# A nanobody against the Leptotrichia LprI-domain protein

The surface covered by the nanobody was made of helices and an adjoining loop, with a hydrophobic patch of phenylalanine, isoleucine and leucine bordered by aspartates and asparagines. It belonged to the lysozyme inhibitor LprI N-terminal domain-containing protein from Leptotrichia. All structures and effects on binding described here were computed, not measured.

Target sequence: MKKMILLLGVILSCVTFAGYEQDVLKKMTPIERKLRAEADSEPLGIAVDILDKLDKSWKAEMNKIYNLYSKKVSESERKKLALEQKNVEKKVVNLDNERIESKGFGNGAIIEFLNDTTEIYKNRTLELAKRYDKLNKK

Starting nanobody: EVQLVESGGGLVQPGGSLTLSCAASGFDSIISIMAWYRQAPGKKRELVAYITRTGLTYYMKSVKGRFTISRDNAKNSVYLQMNSLRAEDTAVYYCAAVDGSSDPAYWGQGTLVTVSS

Modelled complex:
Amino acid sequence: MKKMILLLGVILSCVTFAGYEQDVLKKMTPIERKLRAEADSEPLGIAVDILDKLDKSWKAEMNKIYNLYSKKVSESERKKLALEQKNVEKKVVNLDNERIESKGFGNGAIIEFLNDTTEIYKNRTLELAKRYDKLNKK
Amino acid sequence: EVQLVESGGGLVQPGGSLTLSCAASGFDSIISIMAWYRQAPGKKRELVAYITRTGLTYYMKSVKGRFTISRDNAKNSVYLQMNSLRAEDTAVYYCAAVDGSSDPAYWGQGTLVTVSS
């Protein structure tokens, strides 16, 4: 009887545990779904405005977890982390240069660019969130 | 009916600064993309910078860090702050507007910028 009560308590605790990665997904998934649906139903000029908002939101989430994780790691890891972040920024700059050199600009080209940068920021956010959770055992 | 009017061009020394302005009129709504192009003597017109309605910007490589594009959506106006000017920045600068597709649909008449000692 006491052993089964303890097992039930452990099972409930495991089910209720959540980390930073799950929290950011819980917040951002419905926002992203709504904004992408809205953008799909609008003219390209308005779609650019909506998708820029989404891109800025994921970039802000990336910067937030970067700052949190950076405060929790050693100075040696912080230097490596800063280099990783600089490389993420360089990837975005390279995408911007590549699209202008191969195409002009316009709402369609900007949408393609925003879709690519949003994925970079989202994936980096989730990567850092996962590493942060491992550090905190959550 | 649609007009783009540039102003603020002139003669400046190397290392100097200049602000270009462009006022758009005759548009029904806030313009999606406003841009600055330039054309030096004997060269093709080239994109310098653009700015979207929400403030997303692009700069050509040679001006990045020296030029700043901005806009006032209430006035449908765009500005180009040019700092640390060089002789190679000498050109006629054109304001342009994109109303939906990939290429500028409207052009101003241009304003001359001369960078000379």

Numbering runs sequentially along each chain, without an antibody scheme. At the start, the target's Phe105 lay among binder Ile33, Ala35, Tyr37, Leu47, Tyr50, Val98 and Pro104. CDR2 reached the target's Asp49 and Asp52, while CDR1 and CDR3 met its Asn107. Each mutant was compared with the reference, the best design up to that point.

## The CDR contacts around the hydrophobic patch

The L56I/Y58L/G100Y mutant ranked worse than the starting design. Binder Leu56 had rested on target Leu114, Tyr58 had lain against target Asp96 and Ile100, and the Gly100 backbone had hydrogen-bonded to target Asn107. The mutant could not be placed reliably, and the loss could not be assigned to any single edit.

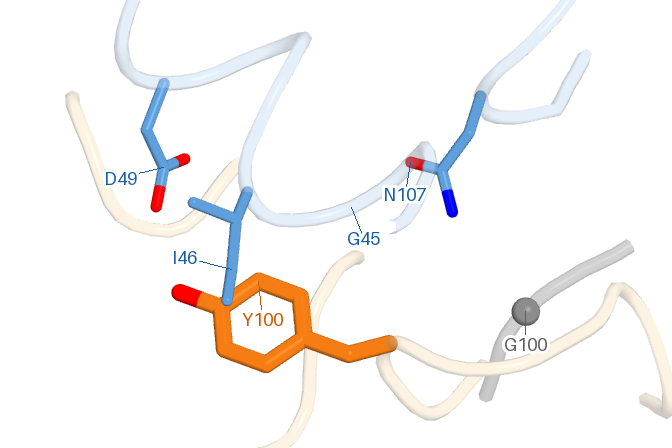
G100Y laid onto the earlier pose, with the old residue in gray, the new in orange and target Gly45, Ile46, Asp49 and Asn107 in blue. Dashes in these pictures mark polar contacts in a single prediction; only those that persist from model to model count as bonds in the text.

With S32A in CDR1, computed binding went down. The serine had hydrogen-bonded to target Asn107, and alanine lacks the hydroxyl. Losing that bond was a plausible cause, although the mutant's pose was too uncertain to confirm it.

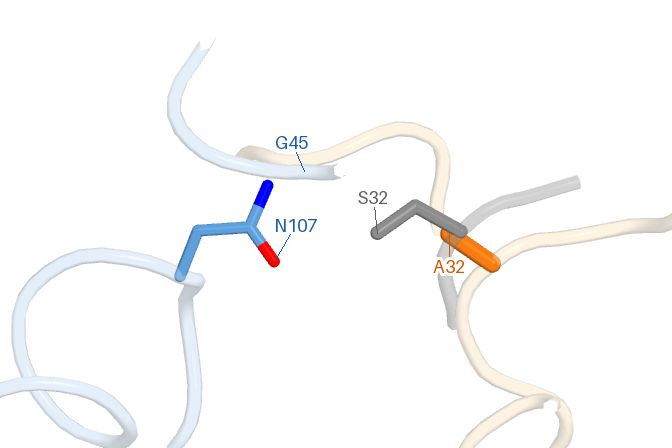
S32A beside target Gly45 and Asn107.

R53S in CDR2 was far inferior by the score. The arginine had lain against target Asp49, formed a salt bridge with it and hydrogen-bonded to the target's Gly45 backbone. No dependable complex emerged, but a short, neutral serine presumably supplied neither the reach nor the charge.

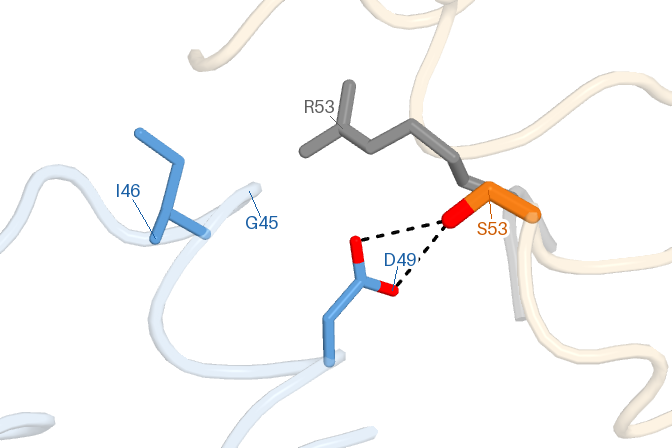
R53S with target Gly45, Ile46 and Asp49.

The S32L mutant ranked far worse. Like alanine, leucine has no side-chain group to bond with target Asn107, and its bulk may also have crowded this polar spot. That remained an inference, since the binding mode was unresolved.

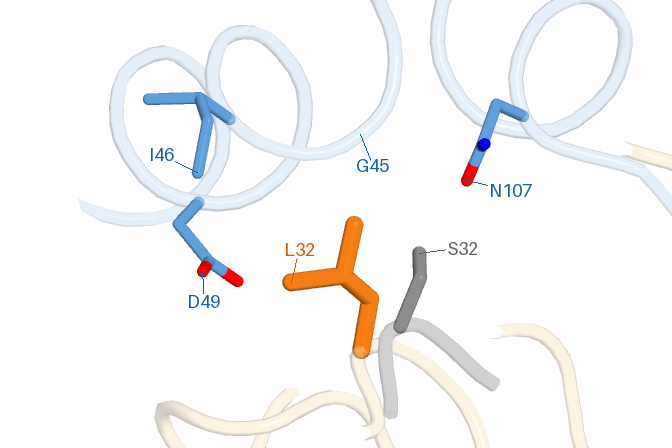
S32L among target Gly45, Ile46, Asp49 and Asn107.

L56I on its own sent computed binding sharply down. Isoleucine branches closer to the backbone than leucine, which may have spoiled the fit against target Leu114, though there was no trustworthy pose to inspect. Why the triple mutant containing this edit had suffered less was unexplained.

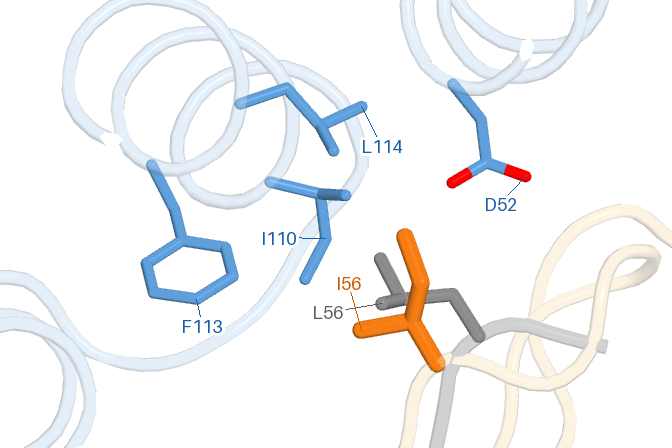
L56I near target Asp52, Ile110, Phe113 and Leu114.

Y50M was inferior by the score. Binder Tyr50 had spanned target Ile100, Phe105 and Ile110, whereas the methionine mutant found no convincing placement. A slimmer side chain with no flat group perhaps covered the patch less well. The starting design remained the reference.

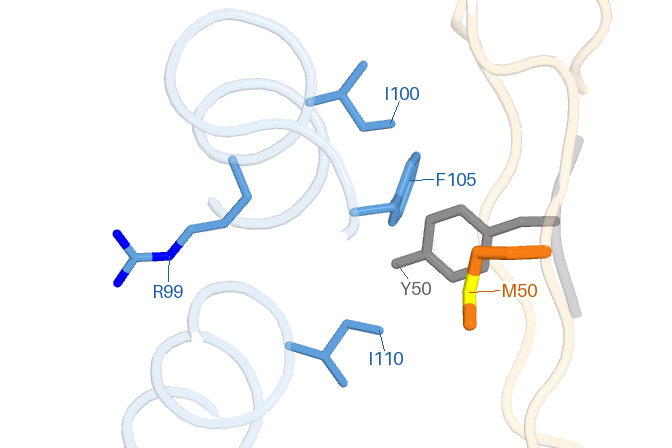
Y50M with target Arg99, Ile100, Phe105 and Ile110.

## The target's Pro43 to Asp49 stretch

S101Y in CDR3 ranked better and became the reference. The serine had only grazed target Gly106 and Asn107, while the tyrosine lay against target Pro43. Aromatic rings pair well with proline, which probably helped here.

Contacts shifted elsewhere too. Binder Ile30 met target Ile46, binder Ser32 met target Gly45, and the binder's Asp99 backbone bonded to target Asn107. Binder Arg53 gave up its hydrogen bond to the Gly45 backbone.

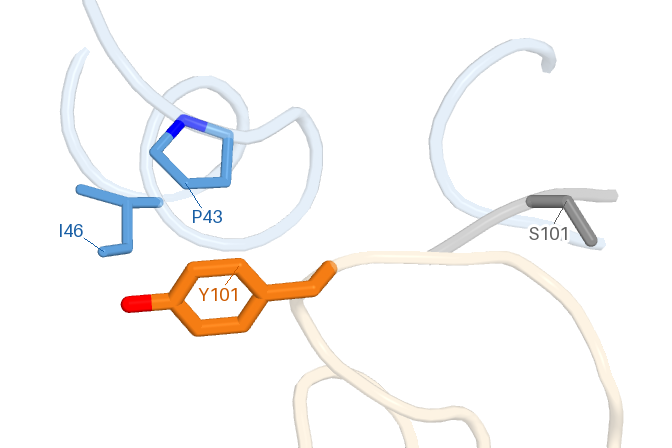
S101Y with target Pro43 and Ile46, the old binder laid onto the new pose.

Computed binding fell steeply with R53E. In the reference, the arginine still leaned on target Asp49 and formed the salt bridge. Glutamate would have set one negative charge beside another, a likely reason why this mutant had no well-defined pose.

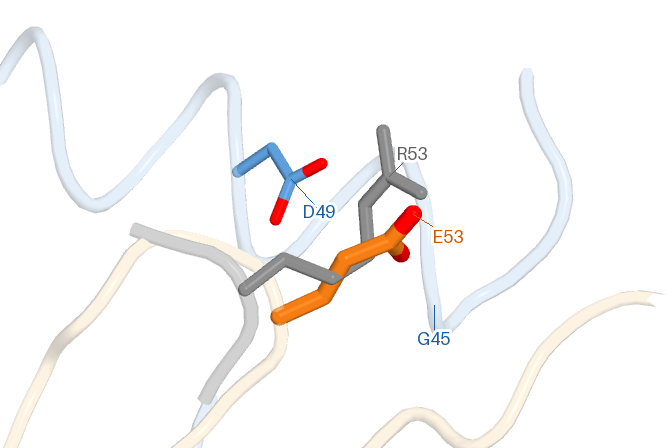
R53E beside target Gly45 and Asp49.

G100A was superior by the score and was carried forward. By now binder Gly100 shared a backbone-to-backbone hydrogen bond with target Gly45. Alanine kept that bond and added packing against the same residue. Because glycine leaves the target's main chain exposed, a methyl group could apparently settle there without forcing the backbones apart.

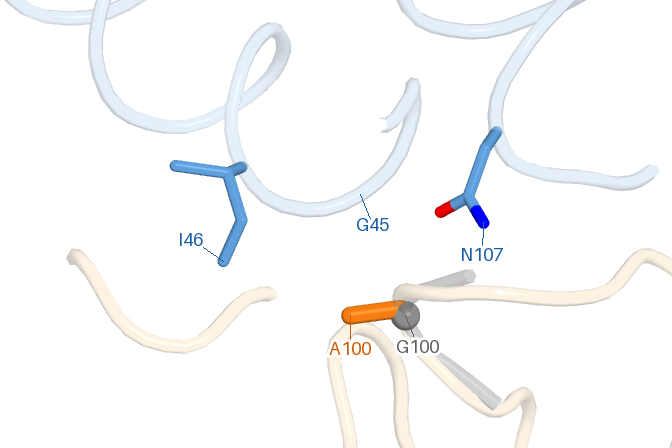
G100A with target Gly45, Ile46 and Asn107.

## The Phe105 loop and the flanking aspartates

The I33V mutant ranked about level with the reference and was not kept. Binder Ile33 had touched target Phe105, Gly106, Asn107 and Ile110. The smaller valine retained Phe105 and Ile110, and the hydrogen bond from the binder's Thr54 backbone to target Lys56 disappeared. The hydrophobic contacts seemed to be the ones that mattered at this position.

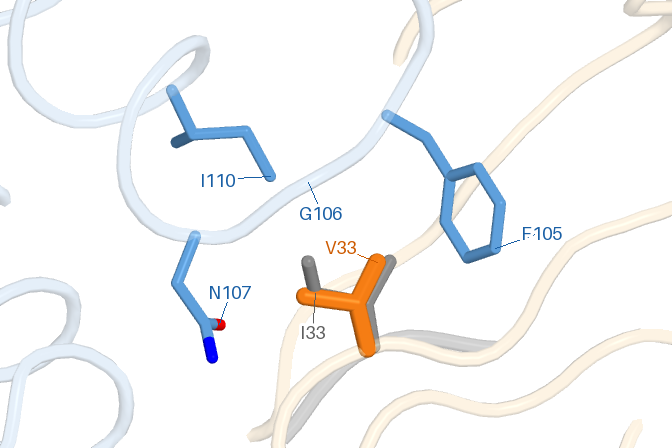
I33V against target Phe105, Gly106, Asn107 and Ile110.

With Y58S, computed binding went up, giving a new reference. The tyrosine had rested on target Asp96 and Ile100, whereas serine hydrogen-bonded to Asp96, plausibly a better match for a carboxylate than a bulky ring.

The interface also resettled. Binder Leu47 reached target Gly104, binder Thr52 reached target Ile110, and framework Lys64 hydrogen-bonded to target Asn97. Meanwhile binder Ile30 left target Ile46, and the Thr54 backbone lost its bond to target Lys56. Some of the gain may have come from this rearrangement.

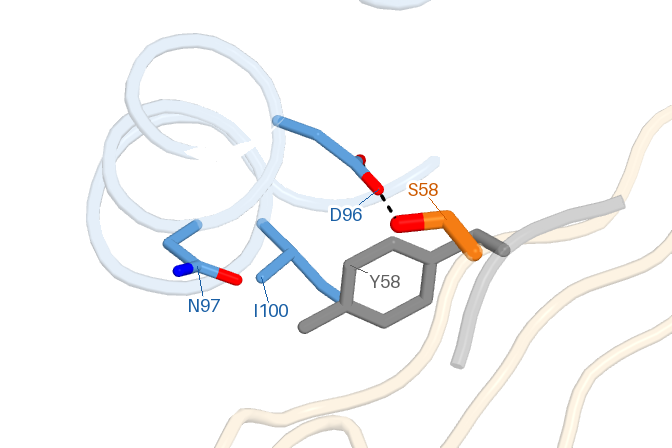
Y58S with target Asp96, Asn97 and Ile100.

R53S, tried again on this background, ranked far worse. This time the contacts could be read: serine hydrogen-bonded to target Asp49, but the arginine's salt bridge and packing were gone. A neutral hydrogen bond appeared to be a poor substitute for a long, positively charged side chain.

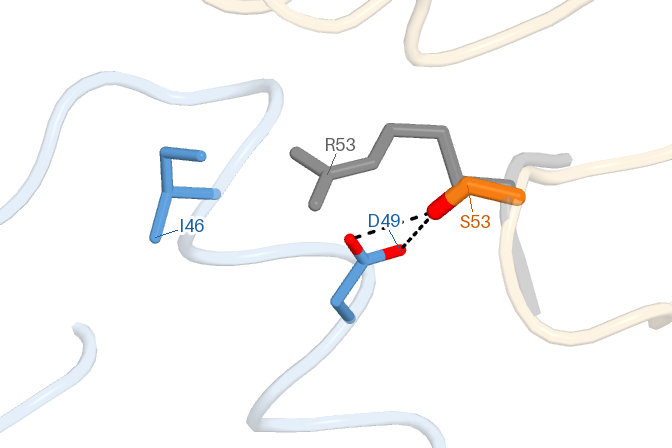
R53S near target Ile46 and Asp49.

## CDR3 and CDR1 beside target Asn107

S102N left computed binding essentially unchanged, and the serine stayed. Both side chains merely brushed target Asn107, so exchanging one small polar group for another had little to act on.

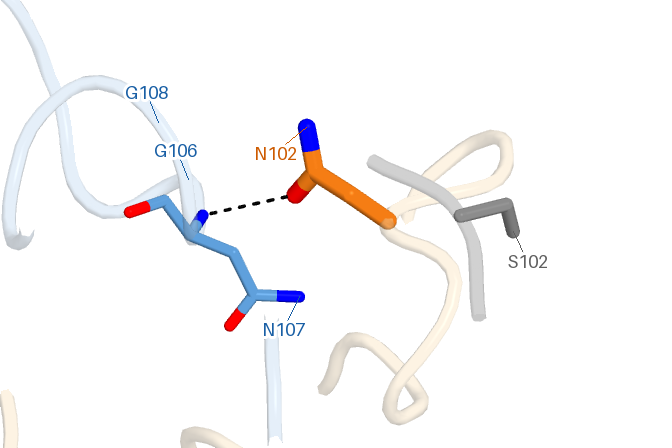
S102N beside target Gly106, Asn107 and Gly108.

The D28T/I33V/D103N mutant was superior by the score, and all three edits entered the reference. Binder position 28 had no stable contact before or after. Val33 again kept target Phe105 and Ile110 while releasing Gly106 and Asn107. Binder Asp103 had hydrogen-bonded to target Asn107, including its backbone, but Asn103 made no lasting contact.

These changes did not explain the gain. Removing two negative charges may have suited a site rich in aspartates, and I33V alone had been neutral earlier, but neither aspartate edit was tested separately.

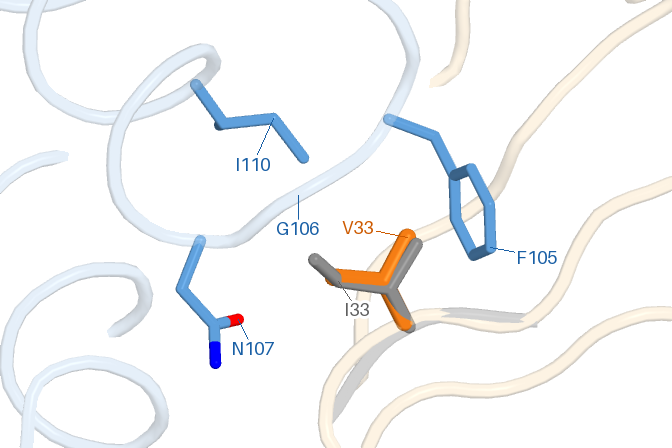
The I33V edit of the triple mutant, with target Phe105, Gly106, Asn107 and Ile110.

## The face from target Asp96 to Phe105

Computed binding dropped sharply with S58I. The serine's hydrogen bond to target Asp96 gave way to packing against target Asp96, Ile100 and Phe113, and binder Lys64 lost its bond to target Asn97. The extra nonpolar contact apparently could not pay for the lost bonds and for covering a carboxylate with a branched hydrocarbon.

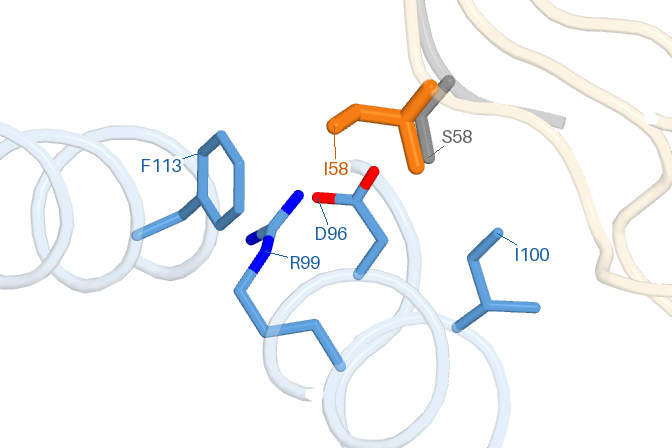
S58I among target Asp96, Arg99, Ile100 and Phe113.

A96F, at the base of the binder's CDR3, was far inferior by the score. Both alanine and phenylalanine touched target Phe105. With the larger ring, however, binder Ala35 and Tyr37 lost contact with Phe105, and binder Leu47 parted from target Gly104. The new side chain probably took up room that the target's own ring needed.

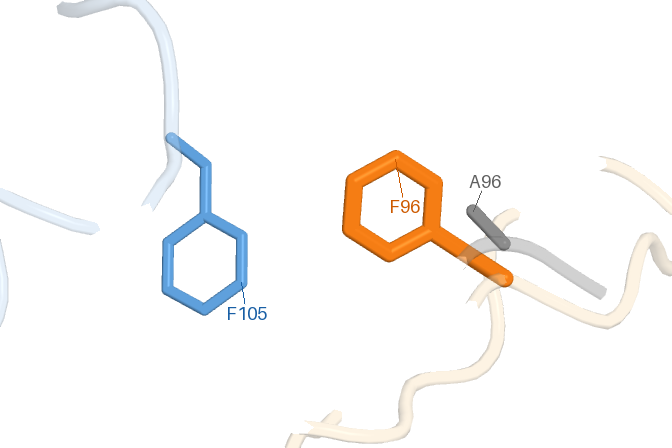
A96F against target Phe105.

Y50R ranked about the same as the reference and was not adopted. Arginine lay against target Phe105 and Ile110, just as the tyrosine did by this stage. Its long chain and flat guanidinium group may have imitated the ring better than methionine had, although the two edits were made on different backgrounds.

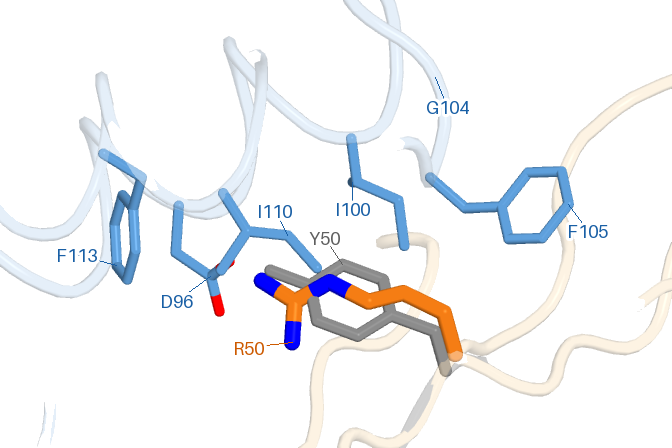
Y50R with target Asp96, Ile100, Gly104, Phe105, Ile110 and Phe113.

## The interface as a whole

The best design carried D28T/I33V/Y58S/G100A/S101Y/D103N. It ranked far better than the start, and its interface was predicted with confidence.

Final nanobody: EVQLVESGGGLVQPGGSLTLSCAASGFTSIISVMAWYRQAPGKKRELVAYITRTGLTSYMKSVKGRFTISRDNAKNSVYLQMNSLRAEDTAVYYCAAVDAYSNPAYWGQGTLVTVSS

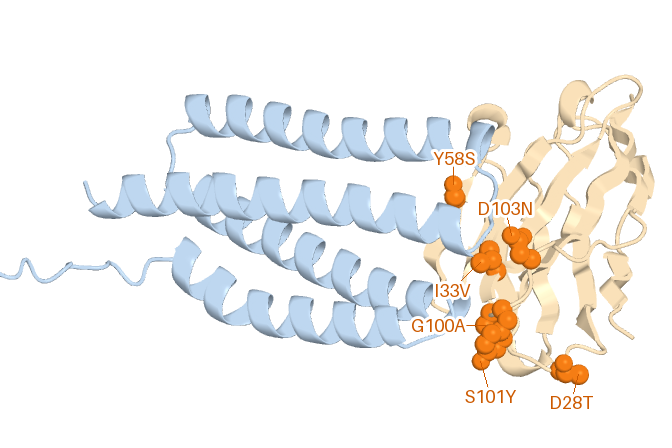
The final complex, with the target in pale blue, the binder in pale orange and the side chains that differ from the start as orange spheres.

The predictions favored a binder that left a hydrophobic pocket open for target Phe105, lined here by Val33, Ala35, Tyr37, Leu47, Tyr50, Ala96, Val98 and Ala105. Binder position 96 did best small, position 33 accepted valine or isoleucine, and position 50 suited a large side chain with a flat group.

Around that pocket, they favored binder Arg53 for the salt bridge to target Asp49, Ser32 and Ser58 for hydrogen bonds to target Asn107 and Asp96, and Leu56 against target Leu114. In CDR3, they preferred Ala100 against target Gly45 and an aromatic Tyr101 on target Pro43. Less negative charge on the binder may also have helped.

The changes to avoid, by the same predictions, were a short or acidic residue at binder position 53, a nonpolar one at 32, isoleucine at 56 or 58, methionine at 50 and a bulky ring at 96.